Shaping a nanobody against a DUF2185 protein

The target is a DUF2185 domain-containing protein from Nocardioides bruguierae: MDEEHGAETDPRTDPRTGAGLGVSVSRRVHEGERPGYVVRDEPLGPHDSGWQLLVGDETPAELDDPFAIAVLPLAEVARRWPALAAVLRDGPLGGEWVRDAASGRYVPRPGEA

The starting binder is a nanobody: QVQLVESGGGLVQAGGSLRLSCAASGSSSRIDIMGWYRQAPGKQREVVATSDIFGRTYYADSVKGRFTISRDNDKNTVDLQMNNLKPEDTADYYCRANSDEDYDEWDDYWGQGTQVTVSS

The predicted pose of the binder on its target:
């Protein structure tokens, strides 16, 4: 199942063809690092899921470059990281989640003090 | 490989408008971010505006309110509407795009540029 099949994206799920929803990911997440920080912002259009995934320790340089954010189909994110499926299905707009290393679960980020 | 072709440059008087267009073509159709950079004579290349596949935009402070970027994901084109042009907008304008073949290969591409000259 560890496939190198990324050669063609299913048009029905590819946001670049207008068929599905896209997730913004940092370059490190795109390259395979496990997401540690997840946020859902307001979608900008019908193909933007509003989800953003970071490892959680990206440097300011990694975050400030407009060309350093990639897009993955929502279905691909769910396939690569099954532990996110419940958050991606149920998580509200404005929500933030952090991966708990001990449990492997994505838990809501505590409110700010 | 991705090829970027710019068009729409030219000579315009201050206060006028121009619309630049950039089309991406080639062996990859997985274009994530497209945008415009510019380089004035003797200066370093700088970002002007970018748009991701969702329409999220970035604008340099010097062009906010005057320039509008728009993107057509079906055609893989990005346009830059430039209004209220000033002599300091004079530069070569370059299209930039990244592609992500197979969701595991991320490459940047640049066009050859189109000249914009704003006269007073």
């Amino acid at each position: 199942m560890d496939e190198e099949h990324g050669a063609e994206t299913d048009p029905r799920t590819d946001p670049r063809t207008g068929a599905g929803l896209g997730v913004s990911v940092s370059r490190r997440v795109h390259e395979g690092e496990r997401p540690g920080y997840v946020v859902r912002d307001e979608p900008l259009g019908p193909h933007d899921s509003g989800w953003q995934l970071l490892v959680g320790d990206e440097t300011p340089a990694e975050l400030d470059d407009p060309f350093a954010i990639a897009v993955l189909p929502l279905a691909e994110v769910a396939r690569r990281w099954p532990a996110l499926a419940a958050v991606l299905r149920d998580g509200p707009l404005g929500g933030e989640w952090v991966r708990d290393a001990a449990s492997g679960r994505y838990v809501p980020r505590p409110g700010e003090a | 490989q991705v090829q970027l072709v710019e068009s729409g440059g030219g000579l315009v008087q201050a206060g006028g408008s121009l619309r630049l267009s950039c089309a991406a073509s080639g062996s990859s159709s997985r274009i994530d971010i497209m945008g415009w950079y510019r380089q004035a004579p003797g200066k370093q290349r700088e970002v002007v505006a970018t748009s991701d596949i969702f329409g999220r935009t970035y604008y340099a402070d010097s062009v906010k309110g005057r320039f509008t970027i728009s993107r057509d994901n079906d055609k893989n084109t990005v346009d830059l509407q430039m209004n209220n042009l000033k002599p300091e907008d004079t530069a070569d304008y370059y299209c930039r795009a990244n592609s992500d073949e197979d969701y595991d290969e991320w490459d940047d591409y640049w066009g050859q540029g189109t000249q914009v000259t704003v006269s007073s």

The site spans target strand residues G22, S24 and I69 to P73, helical residues R27, H30, P66, F67, E76 and R80, and loop residues L44, H47, D48 and D65. The starting nanobody also reaches target R16. Every structure and binding effect here is predicted by computation, and none is measured. Numbering is sequential along each chain and follows no antibody scheme. All replacements are in the binder, and each mutant is compared with its parent, the best design so far.

What does I53N+R96K+D104E do? The predicted effect is negative. In the parent, CDR2's I53 rests against target R16, while in CDR3, R96 lies against target F67 and D104 grazes target H30. The mutant cannot be placed reliably, so we cannot tell which replacement is responsible.

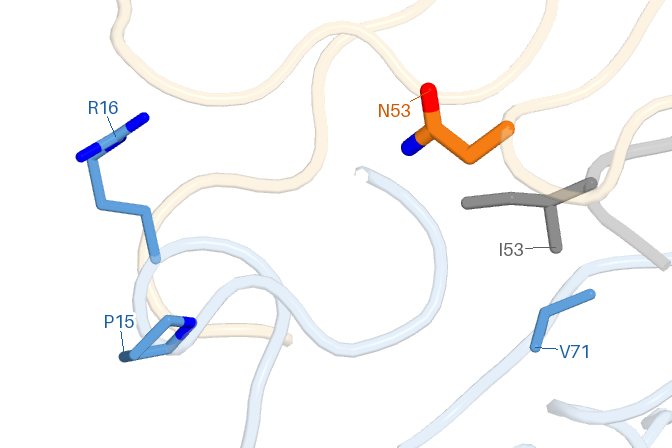
I53N beside target P15, R16 and V71, with the old side chain gray, the new one orange and target residues blue. Throughout, dashed lines are the polar contacts of just the one model drawn; the description keeps to bonds found in a majority of the models.

How about R30N+R96K+D108H? The modelled interface is essentially unchanged, and the parent stays. In CDR1, N30 keeps the backbone hydrogen bond to target R16 while removing a positive charge beside it, and binder D100 gains a salt bridge to that arginine. At target F67, binder K96 maintains the packing and N98 gains a hydrogen bond, while H108 has no lasting contact.

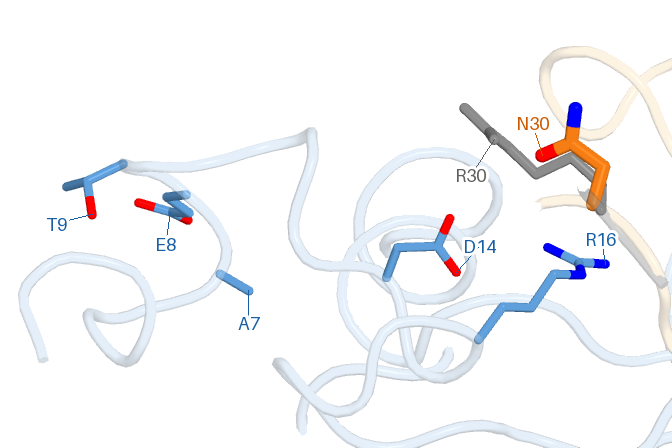
R30N near target D14 and R16.

What follows from I53Q+F54L+R96G? The modelled interface deteriorates sharply, leaving no dependable pose. Three packing residues change together: I53 at target R16, F54 at target G22, H47, D48 and V71, and R96 at target F67. Glycine leaves no side chain to cover F67, a plausible cost, though not one isolated here.

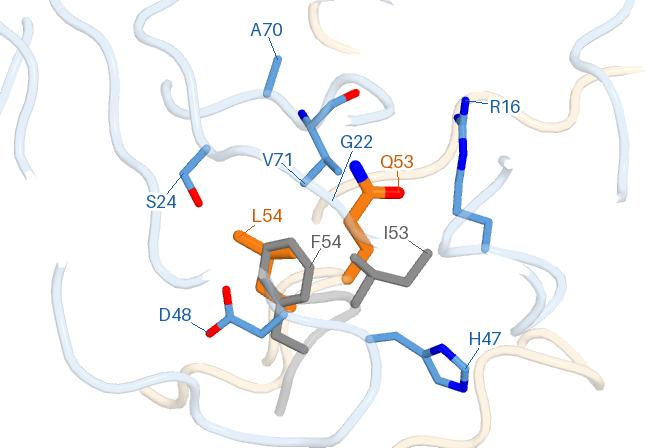
F54L and I53Q laid onto the parent's pose, near target R16, H47, D48 and V71.

And R56L alone? The predicted effect is strongly negative. This CDR2 arginine hydrogen-bonds to target S24 and leans on target L44. Leucine offers neither a hydrogen-bonding side chain nor a charge, which may be why the mutant has no reliable placement.

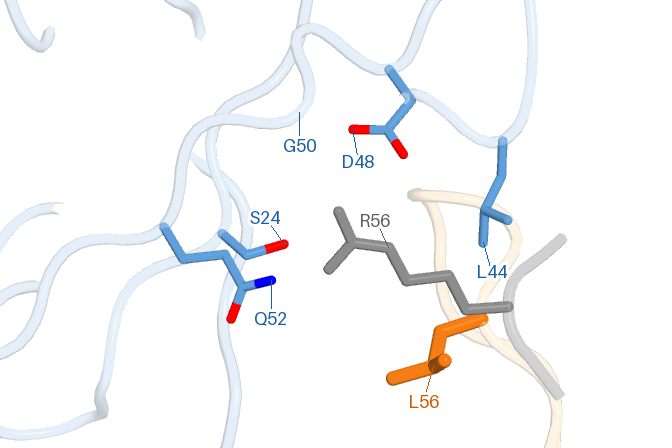
R56L laid onto the parent's pose, near target S24, L44 and D48.

What would you expect from R56K+D102G+D104F? The modelled interface deteriorates badly, and the pose is uncertain. Lysine keeps the charge but may not reproduce arginine's bond to target S24. Binder D102 and D104 have little or no target contact, yet replacing them could disturb CDR3, so lysine cannot take the blame alone.

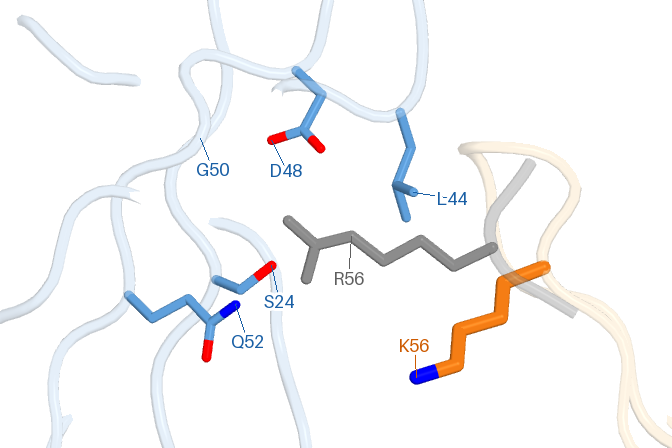
R56K beside target S24, L44 and D48.

What does F54L do by itself? The modelled interface improves, and this mutant becomes the parent. Leucine touches the same target residues as phenylalanine, G22, H47, D48 and V71, while binder R30 gains a hydrogen bond to the backbone of V71. Perhaps the smaller hydrophobic side chain in CDR2 lets the neighbouring loop settle closer.

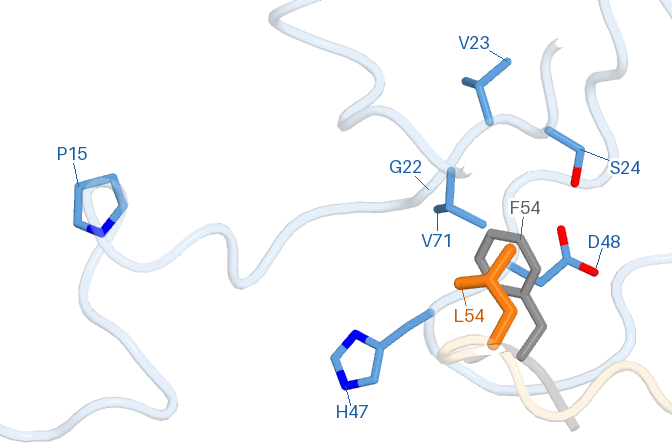
F54L among target G22, H47, D48 and V71.

How does G35S+W106L+D108K fare? The predicted effect is large and negative, with no trustworthy pose. In the parent, CDR3's W106 spreads across target R27, H30, I69 and A70, whereas binder G35 and D108 only brush target F67. Leucine probably cannot cover the same surface, although the added bulk at 35 or the reversed charge at 108 may also matter.

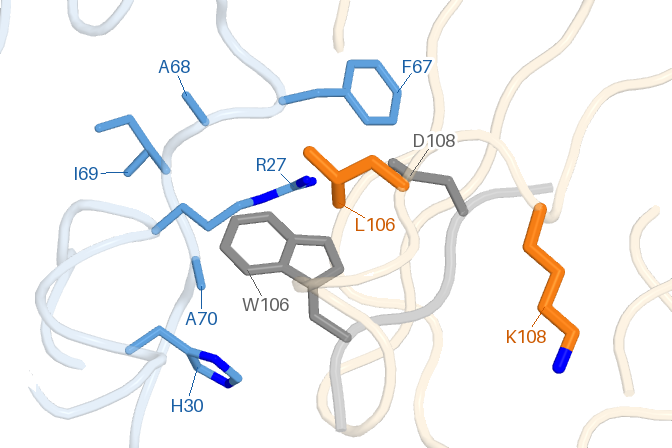
W106L and D108K laid onto the parent's pose, near target R27, H30, F67 and A70.

Where does I33A+L54F+R56L lead? The modelled interface deteriorates. In CDR1, A33 keeps target F67 but loses P66. Binder L56 still touches target L44 but cannot form the salt bridge that this parent's R56 makes with target D48. The restored F54 misses D48 too, and binder R30 loses its bond to target V71. New salt bridges elsewhere apparently do not compensate.

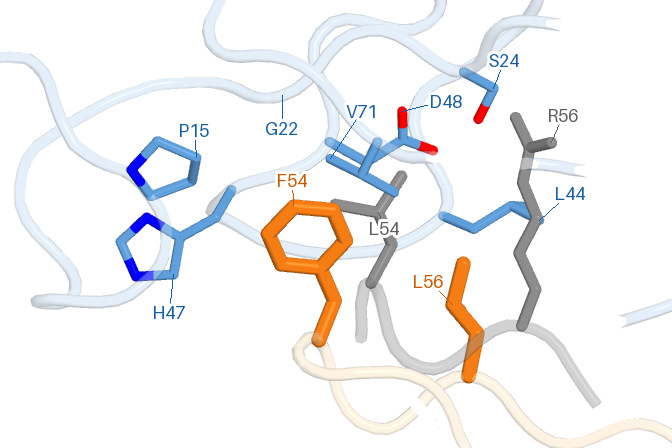
L54F and R56L near target L44, H47, D48 and V71.

What if the combination is R30I+L54F+R56L? The predicted effect is again negative. Binder I30 lies against target R16 instead of bonding to the V71 backbone, F54 trades target D48 for P15, and L56 gives up the salt bridge. Those polar losses may outweigh new hydrogen bonds from CDR3. The contacts do not explain why these last two mutants suffer less than R56L alone.

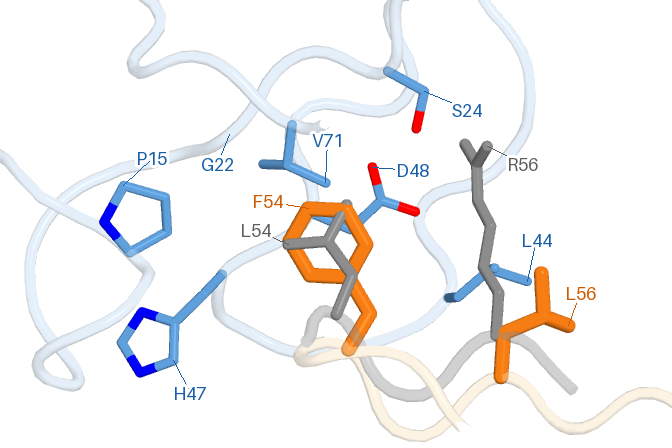
L54F and R56L near target P15, L44, D48 and V71.

What happens with L54Y+R56L+Y58H? The modelled interface deteriorates severely, and no pose can be trusted. All three sit in CDR2. Tyrosine brings a larger, more polar group toward target H47 and V71, leucine removes the charge facing target D48, and histidine shrinks the ring covering target P66. Their separate costs are unknown.

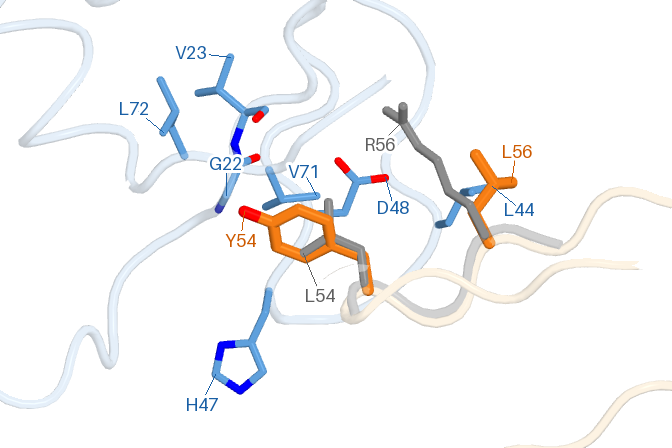
L54Y and R56L laid onto the parent's pose, near target L44, H47, D48 and V71.

What about N98S, in CDR3? The predicted effect is positive, so it joins F54L in the parent. Asparagine presses against target F67, whereas serine only skims it. A smaller polar residue may fit more comfortably beside that ring, but the contacts alone do not explain the gain.

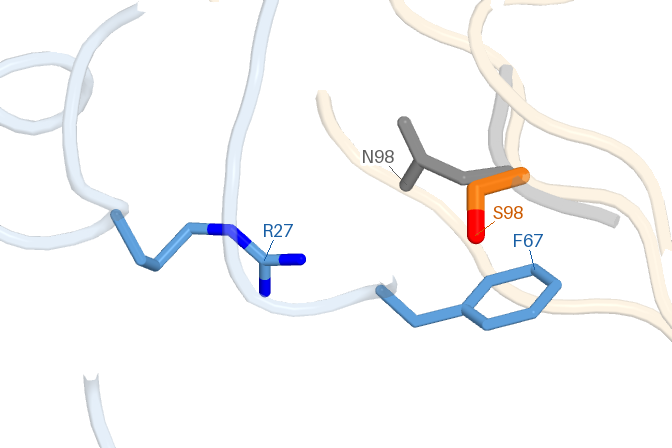
N98S beside target R27 and F67.

How does the design respond to S28I+D32Q+D104E? The modelled interface improves, and all three are carried forward. In CDR1, the longer, neutral Q32 keeps aspartate's packing on target V71 and the hydrogen bond to its backbone, and also reaches target A70. Position 28 still makes no lasting contact, and E104, like D104, grazes target H30 and R80. Binder S98 now rests on target F67, though some contacts disappear, including R56's salt bridge to target D48. Q32 is a plausible contributor, but no mutant isolates it.

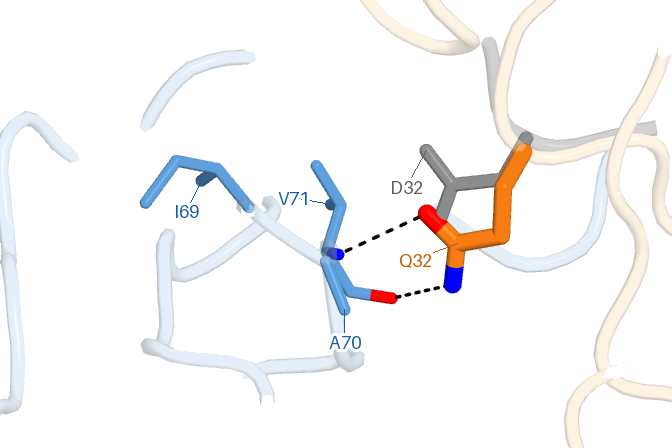
D32Q beside target I69, A70 and V71.

What does I33A do on its own? The predicted effect is negative. Isoleucine spans target P66 and F67, while alanine reaches only F67. Salt bridges appear from binder R96 to target D65 and from binder D108 to target R27, but covering this hydrophobic patch seems to be worth more.

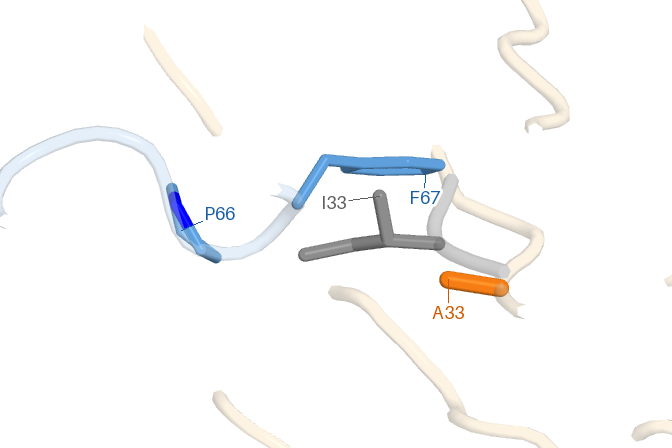
I33A beside target P66 and F67.

And R56S+Y58R+Y103N? The modelled interface deteriorates greatly, with no credible placement. In the parent, R56 meets target S24 and L44, and Y58 meets target P66. CDR3's Y103 lies across target L72, P73 and E76, its backbone hydrogen-bonded to target H30 and R80. Disturbing both loops together may remove too much support.

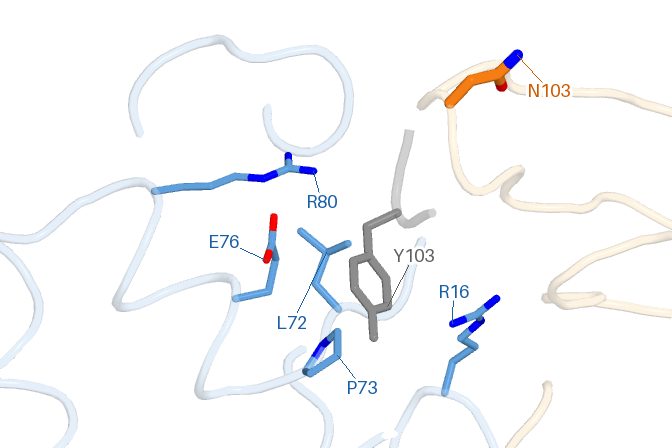
Y103N laid onto the parent's pose, near target L72, P73, E76 and R80.

What if only R56S is made? The predicted effect is negative, though less so than for the triple. Serine loses the hydrogen bond to target S24 and scarcely reaches target L44. Polarity alone seems insufficient without arginine's length.

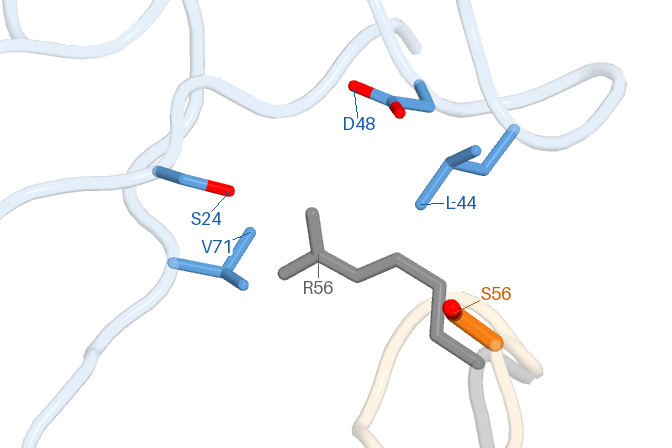
R56S beside target S24, L44 and D48.

What comes of S29F+R56L+Y58H? The modelled interface deteriorates. Position 29 in CDR1 has no stable target contact before or after. Binder L56 keeps target L44 but loses the bond to S24, and H58 lets go of target P66. Either CDR2 loss could contribute.

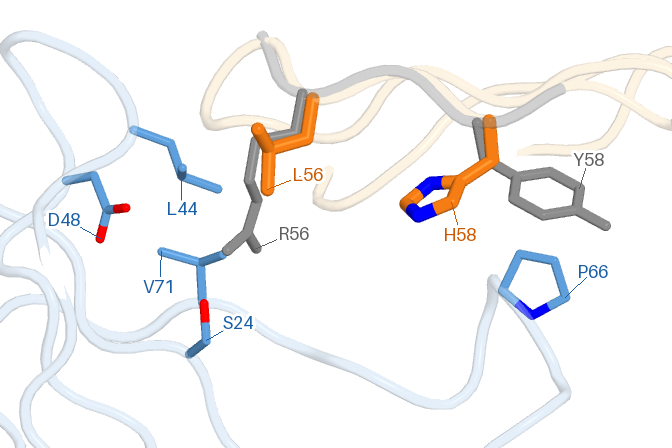
R56L and Y58H near target S24, L44 and P66.

How does Y103V compare with the parent? The predicted effect is strongly negative. Valine touches target E76 and R80 but no longer covers L72 and P73, and the backbone hydrogen bonds to target H30 and R80 vanish. Binder R30 also loses its bond to target V71. The tyrosine ring may therefore both pack and hold its own backbone in position.

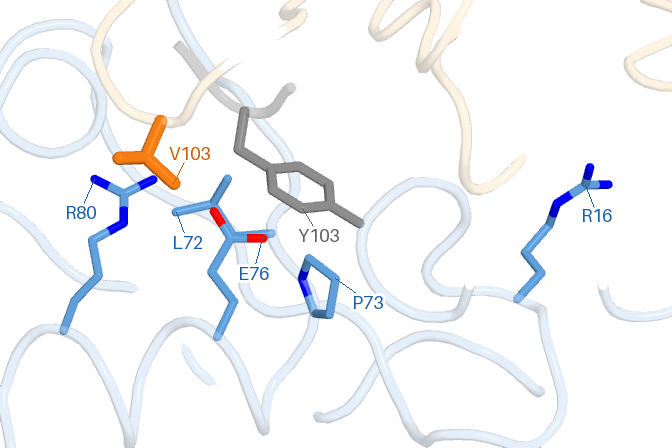
Y103V among target L72, P73, E76 and R80.

What does swapping isomers, I53L, do? The modelled interface deteriorates. Leucine retains isoleucine's contact with target V71 and adds target R16, which binder N73 now touches too. Isoleucine's branching may fit better, but the contacts give no clear reason.

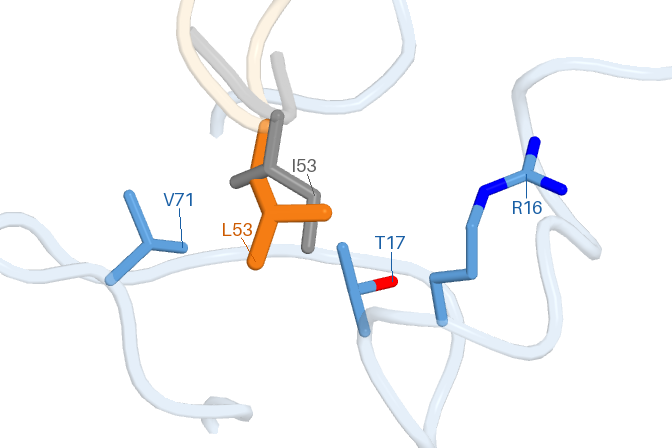
I53L beside target R16, T17 and V71.

What would Y103E bring? A large negative effect is predicted. Glutamate forms a salt bridge with target R80 but sits close to the like charge of target E76, and tyrosine's packing and backbone bonds are gone. The pose shifts, and binder R30 again loses target V71. Since neutral valine also fares badly, losing the ring is the likelier shared cause, with repulsion a possible extra cost.

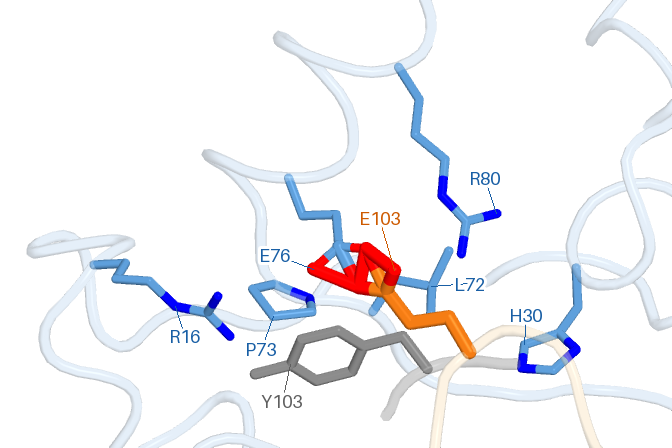
Y103E among target L72, P73, E76 and R80.

The best design overall is S28I+D32Q+F54L+N98S+D104E, whose interface is modelled with confidence and is far better than the starting one: QVQLVESGGGLVQAGGSLRLSCAASGSISRIQIMGWYRQAPGKQREVVATSDILGRTYYADSVKGRFTISRDNDKNTVDLQMNNLKPEDTADYYCRASSDEDYEEWDDYWGQGTQVTVSS

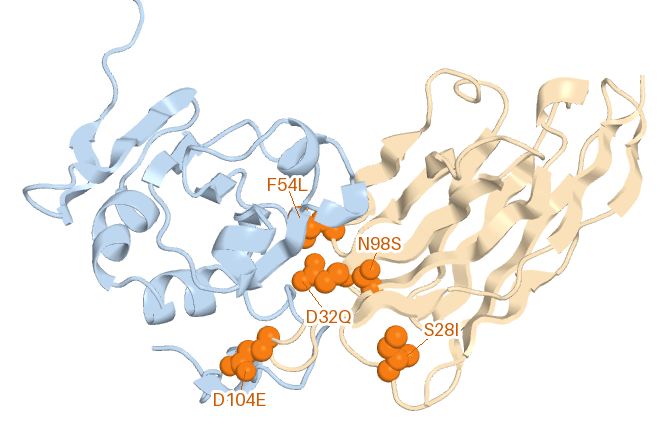
The whole final complex, with the target pale blue, the binder pale orange and the side chains that differ from the start as orange spheres.

So what does this target want from a binder? The predictions favor broad cover of target P66 and F67, supplied by binder I33, Y37, T50, Y58 and R96, with a small serine at 98. Around target V71, they favor isoleucine at 53 and leucine over phenylalanine at 54, while binder R30 and Q32 donate hydrogen bonds to the strand's backbone. They favor arginine at 56, long enough to lie on target L44 and reach S24 or D48, and tyrosine at 103 across target L72, P73 and E76. Binder D100 at target H30 and W106 at target R27 and A70 complete the interface, though neither is tested alone.

The predictions argue against shortening I33, replacing R56 with leucine or serine, and exchanging the Y103 ring for a small or acidic side chain. They also discourage trading established packing for a salt bridge, since several mutants gain one while their modelled interface deteriorates.